Mutating a nanobody against a Streptomyces XRE family transcriptional regulator

Target, an XRE family transcriptional regulator: MQTQRETTAEARALRDTTEQSIAGIARFLQDTFSQRVVAFIAGIEDPKQVGKWCREQNAPRFDSEMRLRTAYQIFKFIESAENLHTARAWMIGMNPQLDDDSPLQAIASERYKEVMTAARAYLQGDL

Starting nanobody: EVQLVESGGGVVQPGGSLRLSCVASRITYKLYLMAWYRQTPGNQRDWLATIAYRGGTSYADSVKGRFTVSRDNAKNTVYLQMNSLRPEDTALYYCRDEFREYWGQGTLVTVSS

Predicted starting complex, target first:
């Protein structure tokens, strides 16, 4: 069961993700986690590429961009209902709804629908 | 609190090999994204290699082809196999949990003739 606040928060997270540049998203994720974690999410081997994205020297491929945008959307969804620390902890922690993968690991595997479902369940108090 | 413990360091001659281990203090502590770094006096810690829980790896150019990172999830352990060691590989070697940002205490590798 979703509350009014959580439905509005999901819509806001989607809007923020759509309006933010990929460079802005990469910078946010790098600052929140690390350059190497962003490379992991994006499915690339070289963390220095993340820095180039942050400086707008090039852009990620479509599949990497979708992983980063999904990570950002989920993070902002949790953050808006909780706080930055809680959102970060949720994204890196083991999640039984994701076969004991972390949300970041599941996003890197492009399991987007599963992670969004897990995020909704968490905010509804289901976990 | 979880601790990361490195072991396997020592003194070897150039061209030699060593295998470092990094184990988490608790078996229930999943090592989602682990990395190896090394540090010489007066310098920052240099990234060497990374391994994901499901086995995906990446390497710094300086060690590609000589070092291999691996893991044994049943033992909650990550390894760094170091071959063709050179004097410039002398350093304090650390493992790090990249998700949680925890460092081990380090293990010393000395490569000298």
């Amino acid at each position: 069961m979703q509350t009014q606040r959580e439905t509005t928060a999901e819509a806001r997270a989607l809007r923020d993700t759509t309006e933010q540049s990929i460079a802005g998203i990469a910078r946010f994720l790098q600052d929140t986690f690390s350059q190497r974690v962003v490379a992991f999410i994006a499915g690339i081997e070289d963390p220095k590429q993340v820095g180039k994205w942050c400086r707008e020297q090039n852009a990620p491929r479509f599949d990497s961009e979708m992983r980063l945008r999904t990570a950002y959307q989920i993070f902002k969804f949790i953050e808006s209902a909780e706080n930055l620390h809680t959102a970060r902890a949720w994204m890196i922690g083991m999640n039984p709804q994701l076969d004991d993968d972390s949300p970041l690991q599941a996003i890197a595997s492009e399991r987007y629908k599963e992670v969004m479902t897990a995020a909704r369940a968490y905010l509804q108090g289901d976990l | 609190e979880v601790q990361l413990v490195e072991s396997g360091g020592g003194v070897v001659q150039p061209g030699g090999s060593l295998r470092l281990s990094c184990v988490a203090s608790r078996i229930t502590y999943k090592l989602y994204l682990m990395a190896w770094y090394r540090q010489t006096p007066g310098n920052q810690r240099d990234w060497l290699a990374t391994i994901a829980y499901r086995g995906g790896t990446s390497y710094a150019d300086s060690v590609k082809g000589r070092f291999t990172v691996s893991r044994d999830n049943a033992k909650n352990t990550v390894y760094l196999q170091m071959n063709s060691l050179r004097p410039e590989d002398t350093a304090l070697y650390y493992c790090r949990d990249e998700f949680r940002e925890y460092w081990g205490q380090g293990t010393l590798v000395t490569v000298s003739s």

The site on the target combines a hydrophobic patch (Val37, Phe40, Ile92 and Leu104), the basic Arg36 and Arg88, and an acidic loop running from Asp99 to Asp101. Residues are numbered sequentially along each chain, without an antibody scheme. Nothing here is measured: every structure and outcome comes from a structure prediction model. Each trial mutates the best nanobody so far, called the parent sequence, and is compared with it.

Trial 1. What does R100K do in CDR3, where the binder's Arg100 only grazes target Ile92?

Prediction: Binding is much weaker, and the model cannot place the variant with confidence. The charge is unchanged, and so faint a contact does not explain the loss.

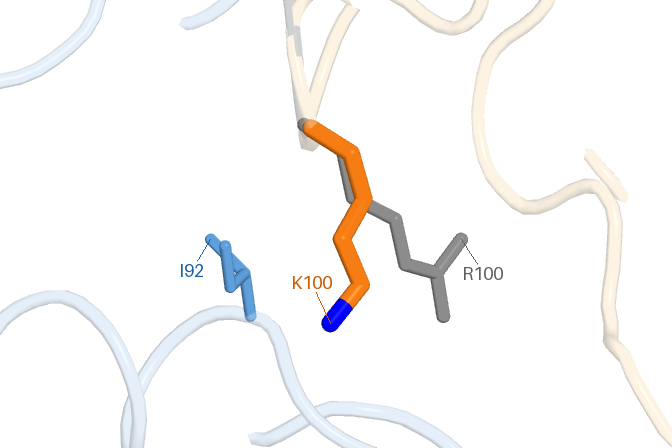
R100K beside target Ile92, with the old side chain in gray, the new one in orange and the target in blue. Only one of the repeated predictions is pictured each time, with dashes for its possible hydrogen bonds; the discussion ignores those that don't recur across predictions.

Trial 2. How do R54Y and E98I fare together? Binder Arg54, in CDR2, forms a salt bridge with target Asp101 and lies near target Arg111, while Glu98, in CDR3, pairs with target Arg36.

Prediction: The pair is computed to be unfavorable. No reliable pose emerges, plausibly because neutral side chains cannot keep either salt bridge.

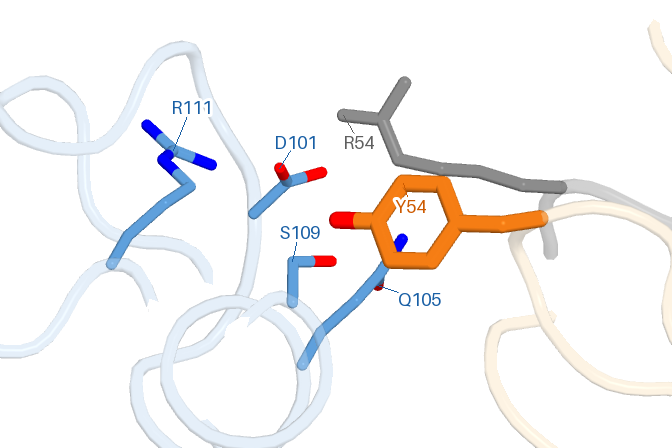
R54Y laid onto the parent's pose, with target Asp101, Gln105 and Arg111.

Trial 3. What about F99Q with E101T in CDR3? Binder Phe99 rests on the hydrophobic patch and makes a backbone hydrogen bond to target Arg88, which also pairs with binder Glu101.

Prediction: This is a far poorer predicted binder, with an uncertain pose. Polar glutamine probably suits the patch badly, and threonine has no charge to offer, but their effects cannot be separated.

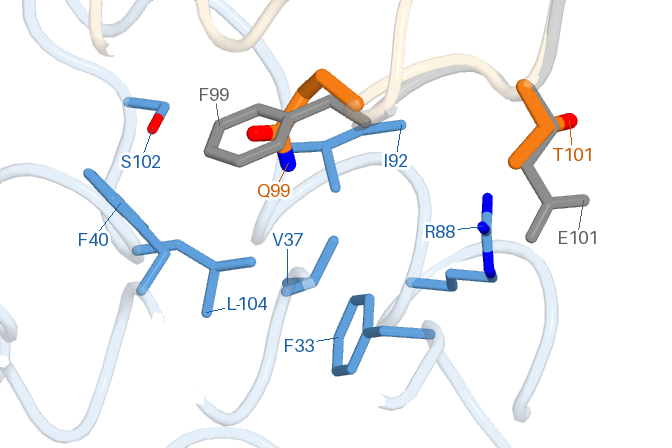
F99Q and E101T laid onto the parent's pose, with target Val37, Phe40, Arg88, Ile92 and Leu104.

Trial 4. What follows from Y32E with R54N? Tyr32, in CDR1, lies against target Met94, Asp101, Ser102 and Gln105 and hydrogen bonds to the Asp100 backbone. Binder Arg54 pairs with target Asp101.

Prediction: Binding is stronger, and the variant becomes the parent sequence. Glu32 hydrogen bonds to target Ser102, while Asn54 has no lasting contact. Elsewhere, binder Lys30 gains a salt bridge to target Asp101, binder Trp47 meets target Pro47, and binder Ser58 bonds to the target's Glu45 backbone. The gain may come from this wider settling of the interface.

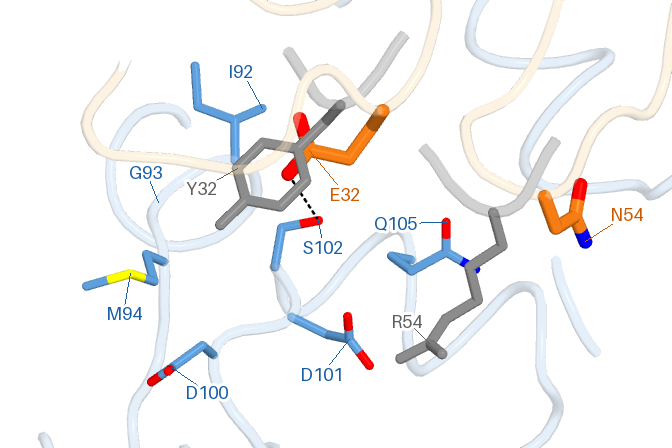
Y32E and R54N with target Met94, Asp101, Ser102 and Gln105.

Trial 5. What happens when E32Y restores tyrosine, replacing the glutamate that bonds to target Ser102?

Prediction: The reversal is computed to be strongly unfavorable, leaving no dependable pose. This isolates position 32: alongside Asn54, glutamate is much preferred, perhaps because a slimmer polar side chain fits the target loop better than a ring.

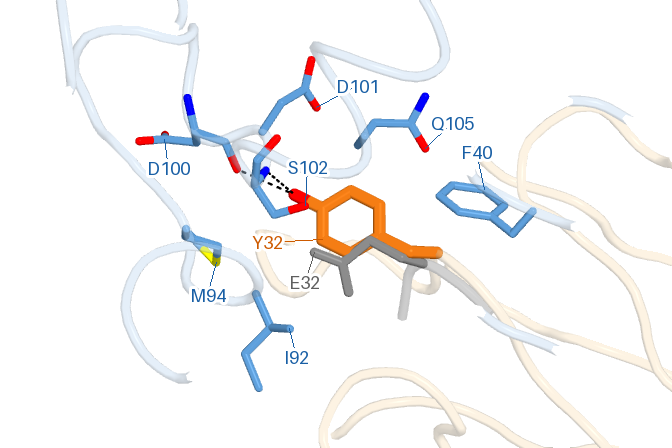
E32Y with target Met94, Asp101, Ser102 and Gln105.

Trial 6. And what of the other reversal, N54R, given that binder Asn54 has no steady partner?

Prediction: The mutation is predicted to boost binding and is carried forward. Arg54 regains its salt bridge with target Asp101 and lies against target Gln105, so its reach and positive charge seem to suit the acidic loop. The parent sequence now differs from the start only by Y32E.

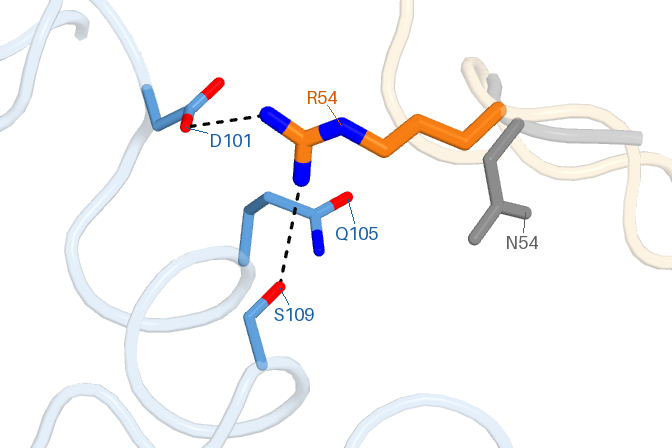
N54R with target Asp101, Gln105 and Ser109.

Trial 7. What does R54I do, replacing the arginine that touches target Asp101 and Gln105?

Prediction: Binding is far weaker. Ile54 finds no consistent contact, and the lost salt bridge is a likely cause. Asparagine lacks that bridge too at a smaller cost, so a branched hydrophobic group may be an added burden in these polar surroundings.

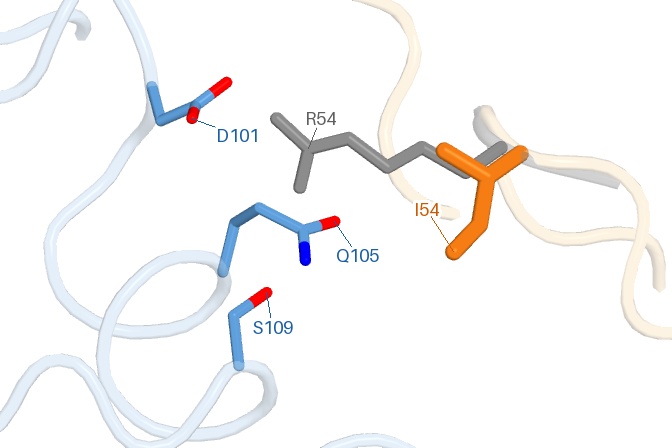
R54I with target Asp101, Gln105 and Ser109.

Trial 8. How does L33A with R100L turn out? Leu33, in CDR1, sits on target Val37 and Phe40, and binder Arg100 now hydrogen bonds to the backbone of target Ile92.

Prediction: Together they are predicted to diminish binding sharply, and no clear pose is found. Alanine probably leaves a gap over the patch, and a leucine side chain cannot donate the hydrogen bond; either could be responsible.

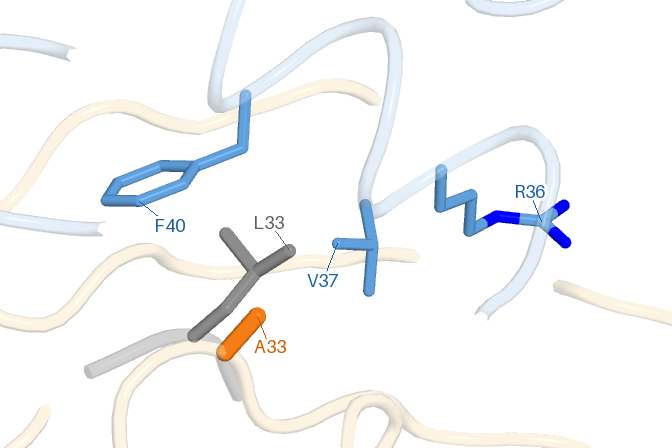
L33A with target Arg36, Val37 and Phe40.

Trial 9. What does R100K do in the present parent sequence, where Arg100 bonds to the target's Ile92 backbone?

Prediction: This time it is computed to be favorable, and it joins the parent sequence. Lys100 only brushes target Ile92 and Gly93. Binder Glu32, however, gains a hydrogen bond to the target's Ser102 backbone and contact with Gln105, despite nearing the like charge of Asp101. The benefit may therefore be indirect. Only Y32E separates this background from that of trial 1, so one position can reverse the predicted effect of another.

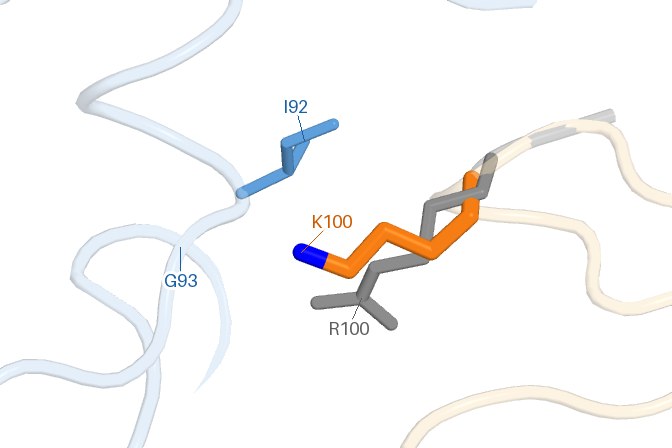
R100K with target Ile92 and Gly93.

Trial 10. What comes of L33N with A52P? Binder Leu33 covers target Val37 and Phe40, and Ala52, in CDR2, touches the same phenylalanine.

Prediction: The result is a much poorer predicted binder that cannot be confidently positioned. Asparagine brings a polar group to a greasy surface, and proline may distort CDR2, though neither is tested alone.

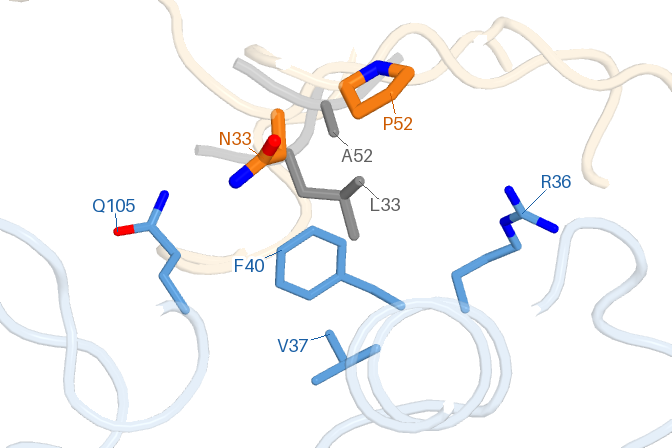
L33N and A52P with target Val37 and Phe40.

Trial 11. What is the effect of Y29S with K30R in CDR1? Tyr29 leans on target Met94. Lys30 runs along the target's acidic loop, bonding to the Asp99 backbone, touching Asp100 and pairing with Asp101.

Prediction: Binding is weaker. Ser29 hardly reaches Met94, and Arg30 keeps the salt bridge but loses the backbone bond. Binder Glu32 and Arg54 also let go of target Gln105, which suggests that keeping the charge is not enough to keep the fit.

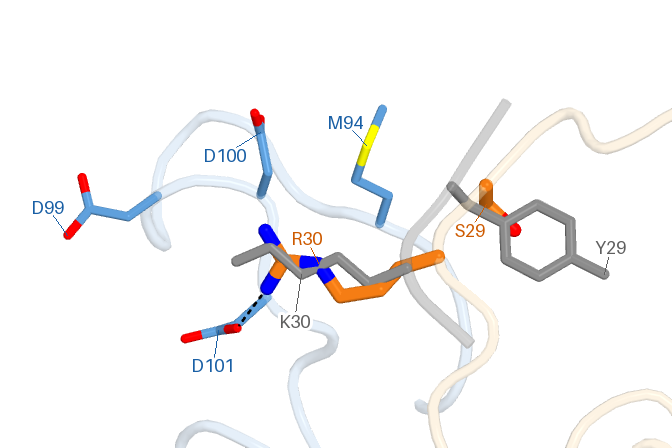
Y29S and K30R with target Met94, Asp99, Asp100 and Asp101.

Trial 12. What about K30Y with E32S? Binder Lys30 holds the acidic loop, while Glu32 bonds to target Ser102 and touches target Gln105.

Prediction: The combination is computed to be highly unfavorable, and the pose shifts. Tyr30 meets target Gly93 and Met94 and bonds to the backbone at Asp100 and Ser102, while Ser32 scarcely contacts Gln105. Binder Lys64 gains a salt bridge to target Glu45, but binder Leu33 leaves target Val37. The new contacts apparently do not repay the lost ones.

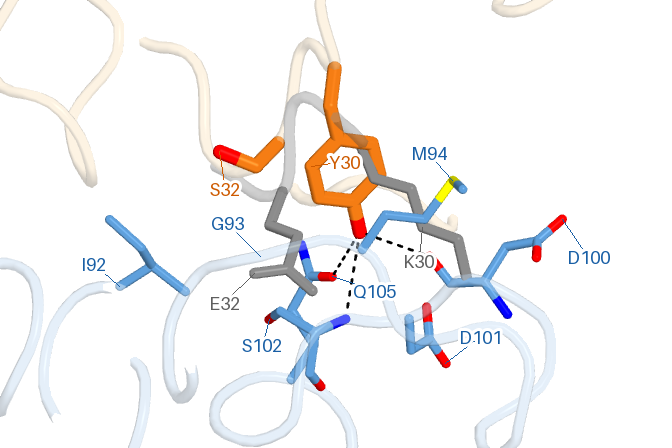
K30Y and E32S, with the parent laid onto the new pose, near target Met94, Asp101, Ser102 and Gln105.

Trial 13. How does S58F fare in CDR2, where Ser58 hydrogen bonds to the backbone of target Glu45?

Prediction: It is predicted to diminish binding greatly. Phe58 lies against target Ile44 and Glu45, but the hydrogen bond is gone. A small hydroxyl seems to suit this stretch of backbone better than a bulky ring.

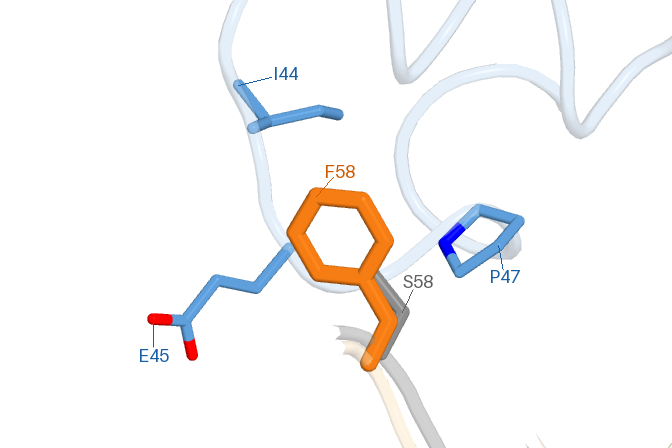
S58F with target Ile44, Glu45 and Pro47.

Trial 14. What does K30R do alone, replacing the lysine that spans target Asp99 to Asp101?

Prediction: The variant is a poorer predicted binder. Arg30 still pairs with target Asp101, but its backbone partner changes from Asp99 to Asp100, and binder Glu32 and Arg54 each lose an interaction with target Gln105. Arginine's broader head may unsettle its neighbors, and could account for trial 11 without Y29S.

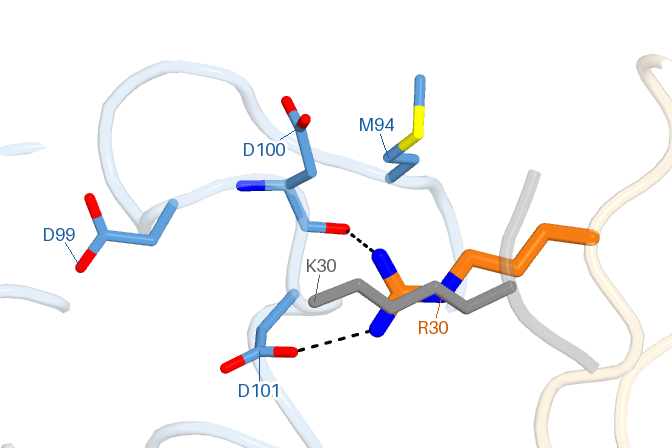
K30R with target Met94, Asp99, Asp100 and Asp101.

Trial 15. And if K30G takes that side chain off the acidic loop altogether?

Prediction: Binding is much weaker. Gly30 merely skims target Met94, and binder Glu32 loses a hydrogen bond to target Ser102 and its contact with Gln105. The larger penalty than with arginine points to the value of positive charge, although glycine's flexibility may contribute.

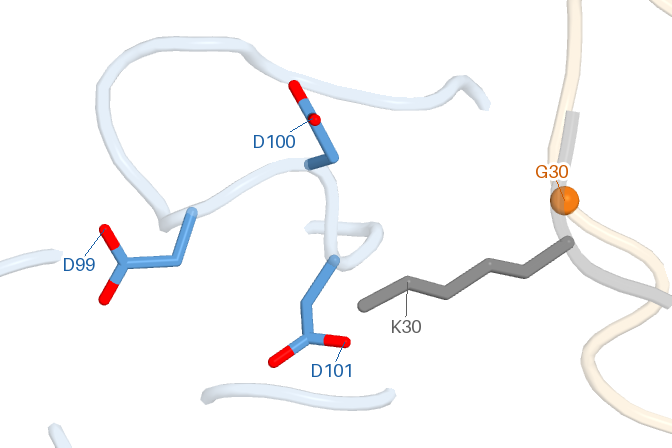
K30G with target Asp99, Asp100 and Asp101.

Trial 16. What happens with L33V, which shortens the side chain resting on target Val37 and Phe40?

Prediction: This is computed to be very unfavorable. Val33 still touches Phe40 but no longer Val37. Being hydrophobic appears insufficient without the length to reach both.

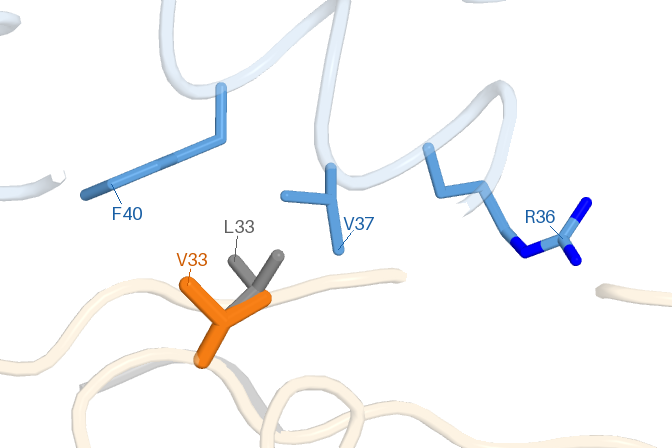
L33V with target Arg36, Val37 and Phe40.

Trial 17. What about A52I, which enlarges the binder's alanine next to target Phe40?

Prediction: Isoleucine makes a far poorer predicted binder. It touches Phe40 without finding a new partner, and binder Arg54 stops packing against target Gln105. The extra bulk probably crowds CDR2.

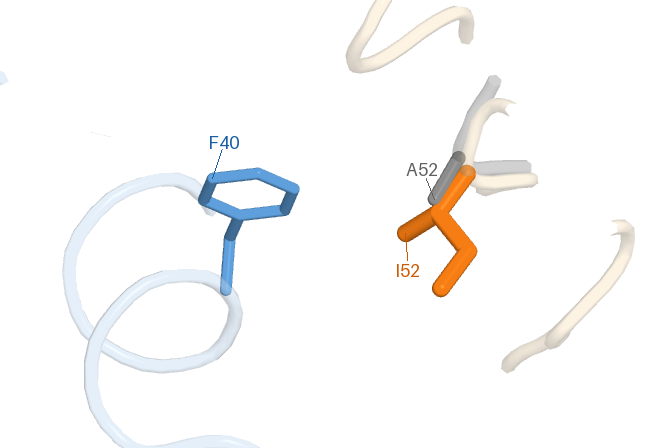
A52I with target Phe40.

Trial 18. How do S58W and E101D fare? Binder Ser58 bonds to the target's Glu45 backbone, and binder Glu101 forms a salt bridge with target Arg88.

Prediction: The pair is predicted to diminish binding severely. Trp58 lies on target Ile44 and Glu45 and bonds to the Ile44 backbone. The new aspartate has no stable contact, perhaps being too short, and binder Arg54 approaches the like charge of target Arg111. Either mutation could carry the penalty.

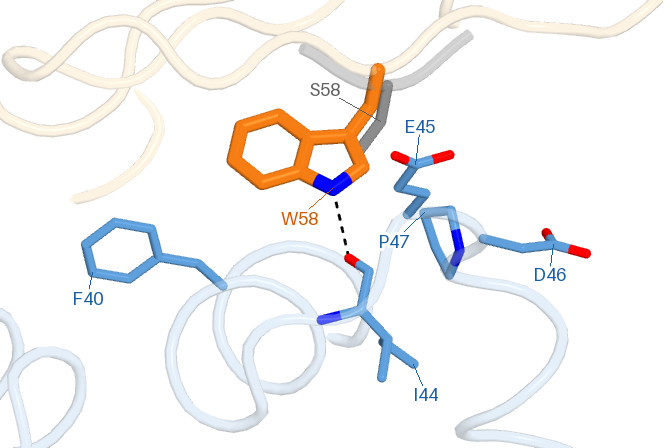
S58W with target Ile44, Glu45 and Pro47.

The best design overall comes from trial 9. It carries Y32E and R100K, has a confidently modelled interface, and is a far better predicted binder than the start.

Final nanobody: EVQLVESGGGVVQPGGSLRLSCVASRITYKLELMAWYRQTPGNQRDWLATIAYRGGTSYADSVKGRFTVSRDNAKNTVYLQMNSLRPEDTALYYCRDEFKEYWGQGTLVTVSS

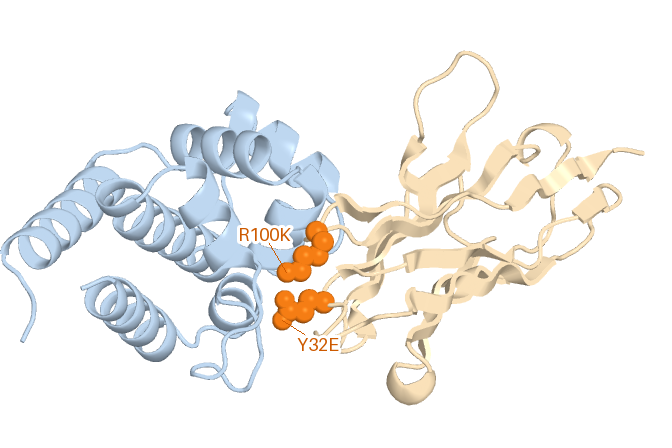
The final complex, with the target in pale blue, the binder in pale orange and the side chains that differ from the start as orange spheres.

Around the target's acidic loop, the predictions favor a binder with lysine at 30 and arginine at 54, both pairing with target Asp101, and glutamate at 32 bonding to target Ser102. Lysine at binder position 100 is favored with Glu32 but not with Tyr32. Over the hydrophobic patch, they favor the reach of binder Leu33 and the small size of Ala52, and beside target Glu45, the hydroxyl of binder Ser58.

The favored design also keeps its aromatic Phe99 on the patch and its Glu98 and Glu101 opposite target Arg36 and Arg88, though these positions are changed only in paired mutations. Its untested framework contacts include Tyr37 and Trp47 on target Arg36, and Asp61 with target Lys48. The predictions argue against removing the binder's positive charge at 30 or 54, shortening 33, adding bulk at 52 or 58, or assuming that lysine and arginine are interchangeable.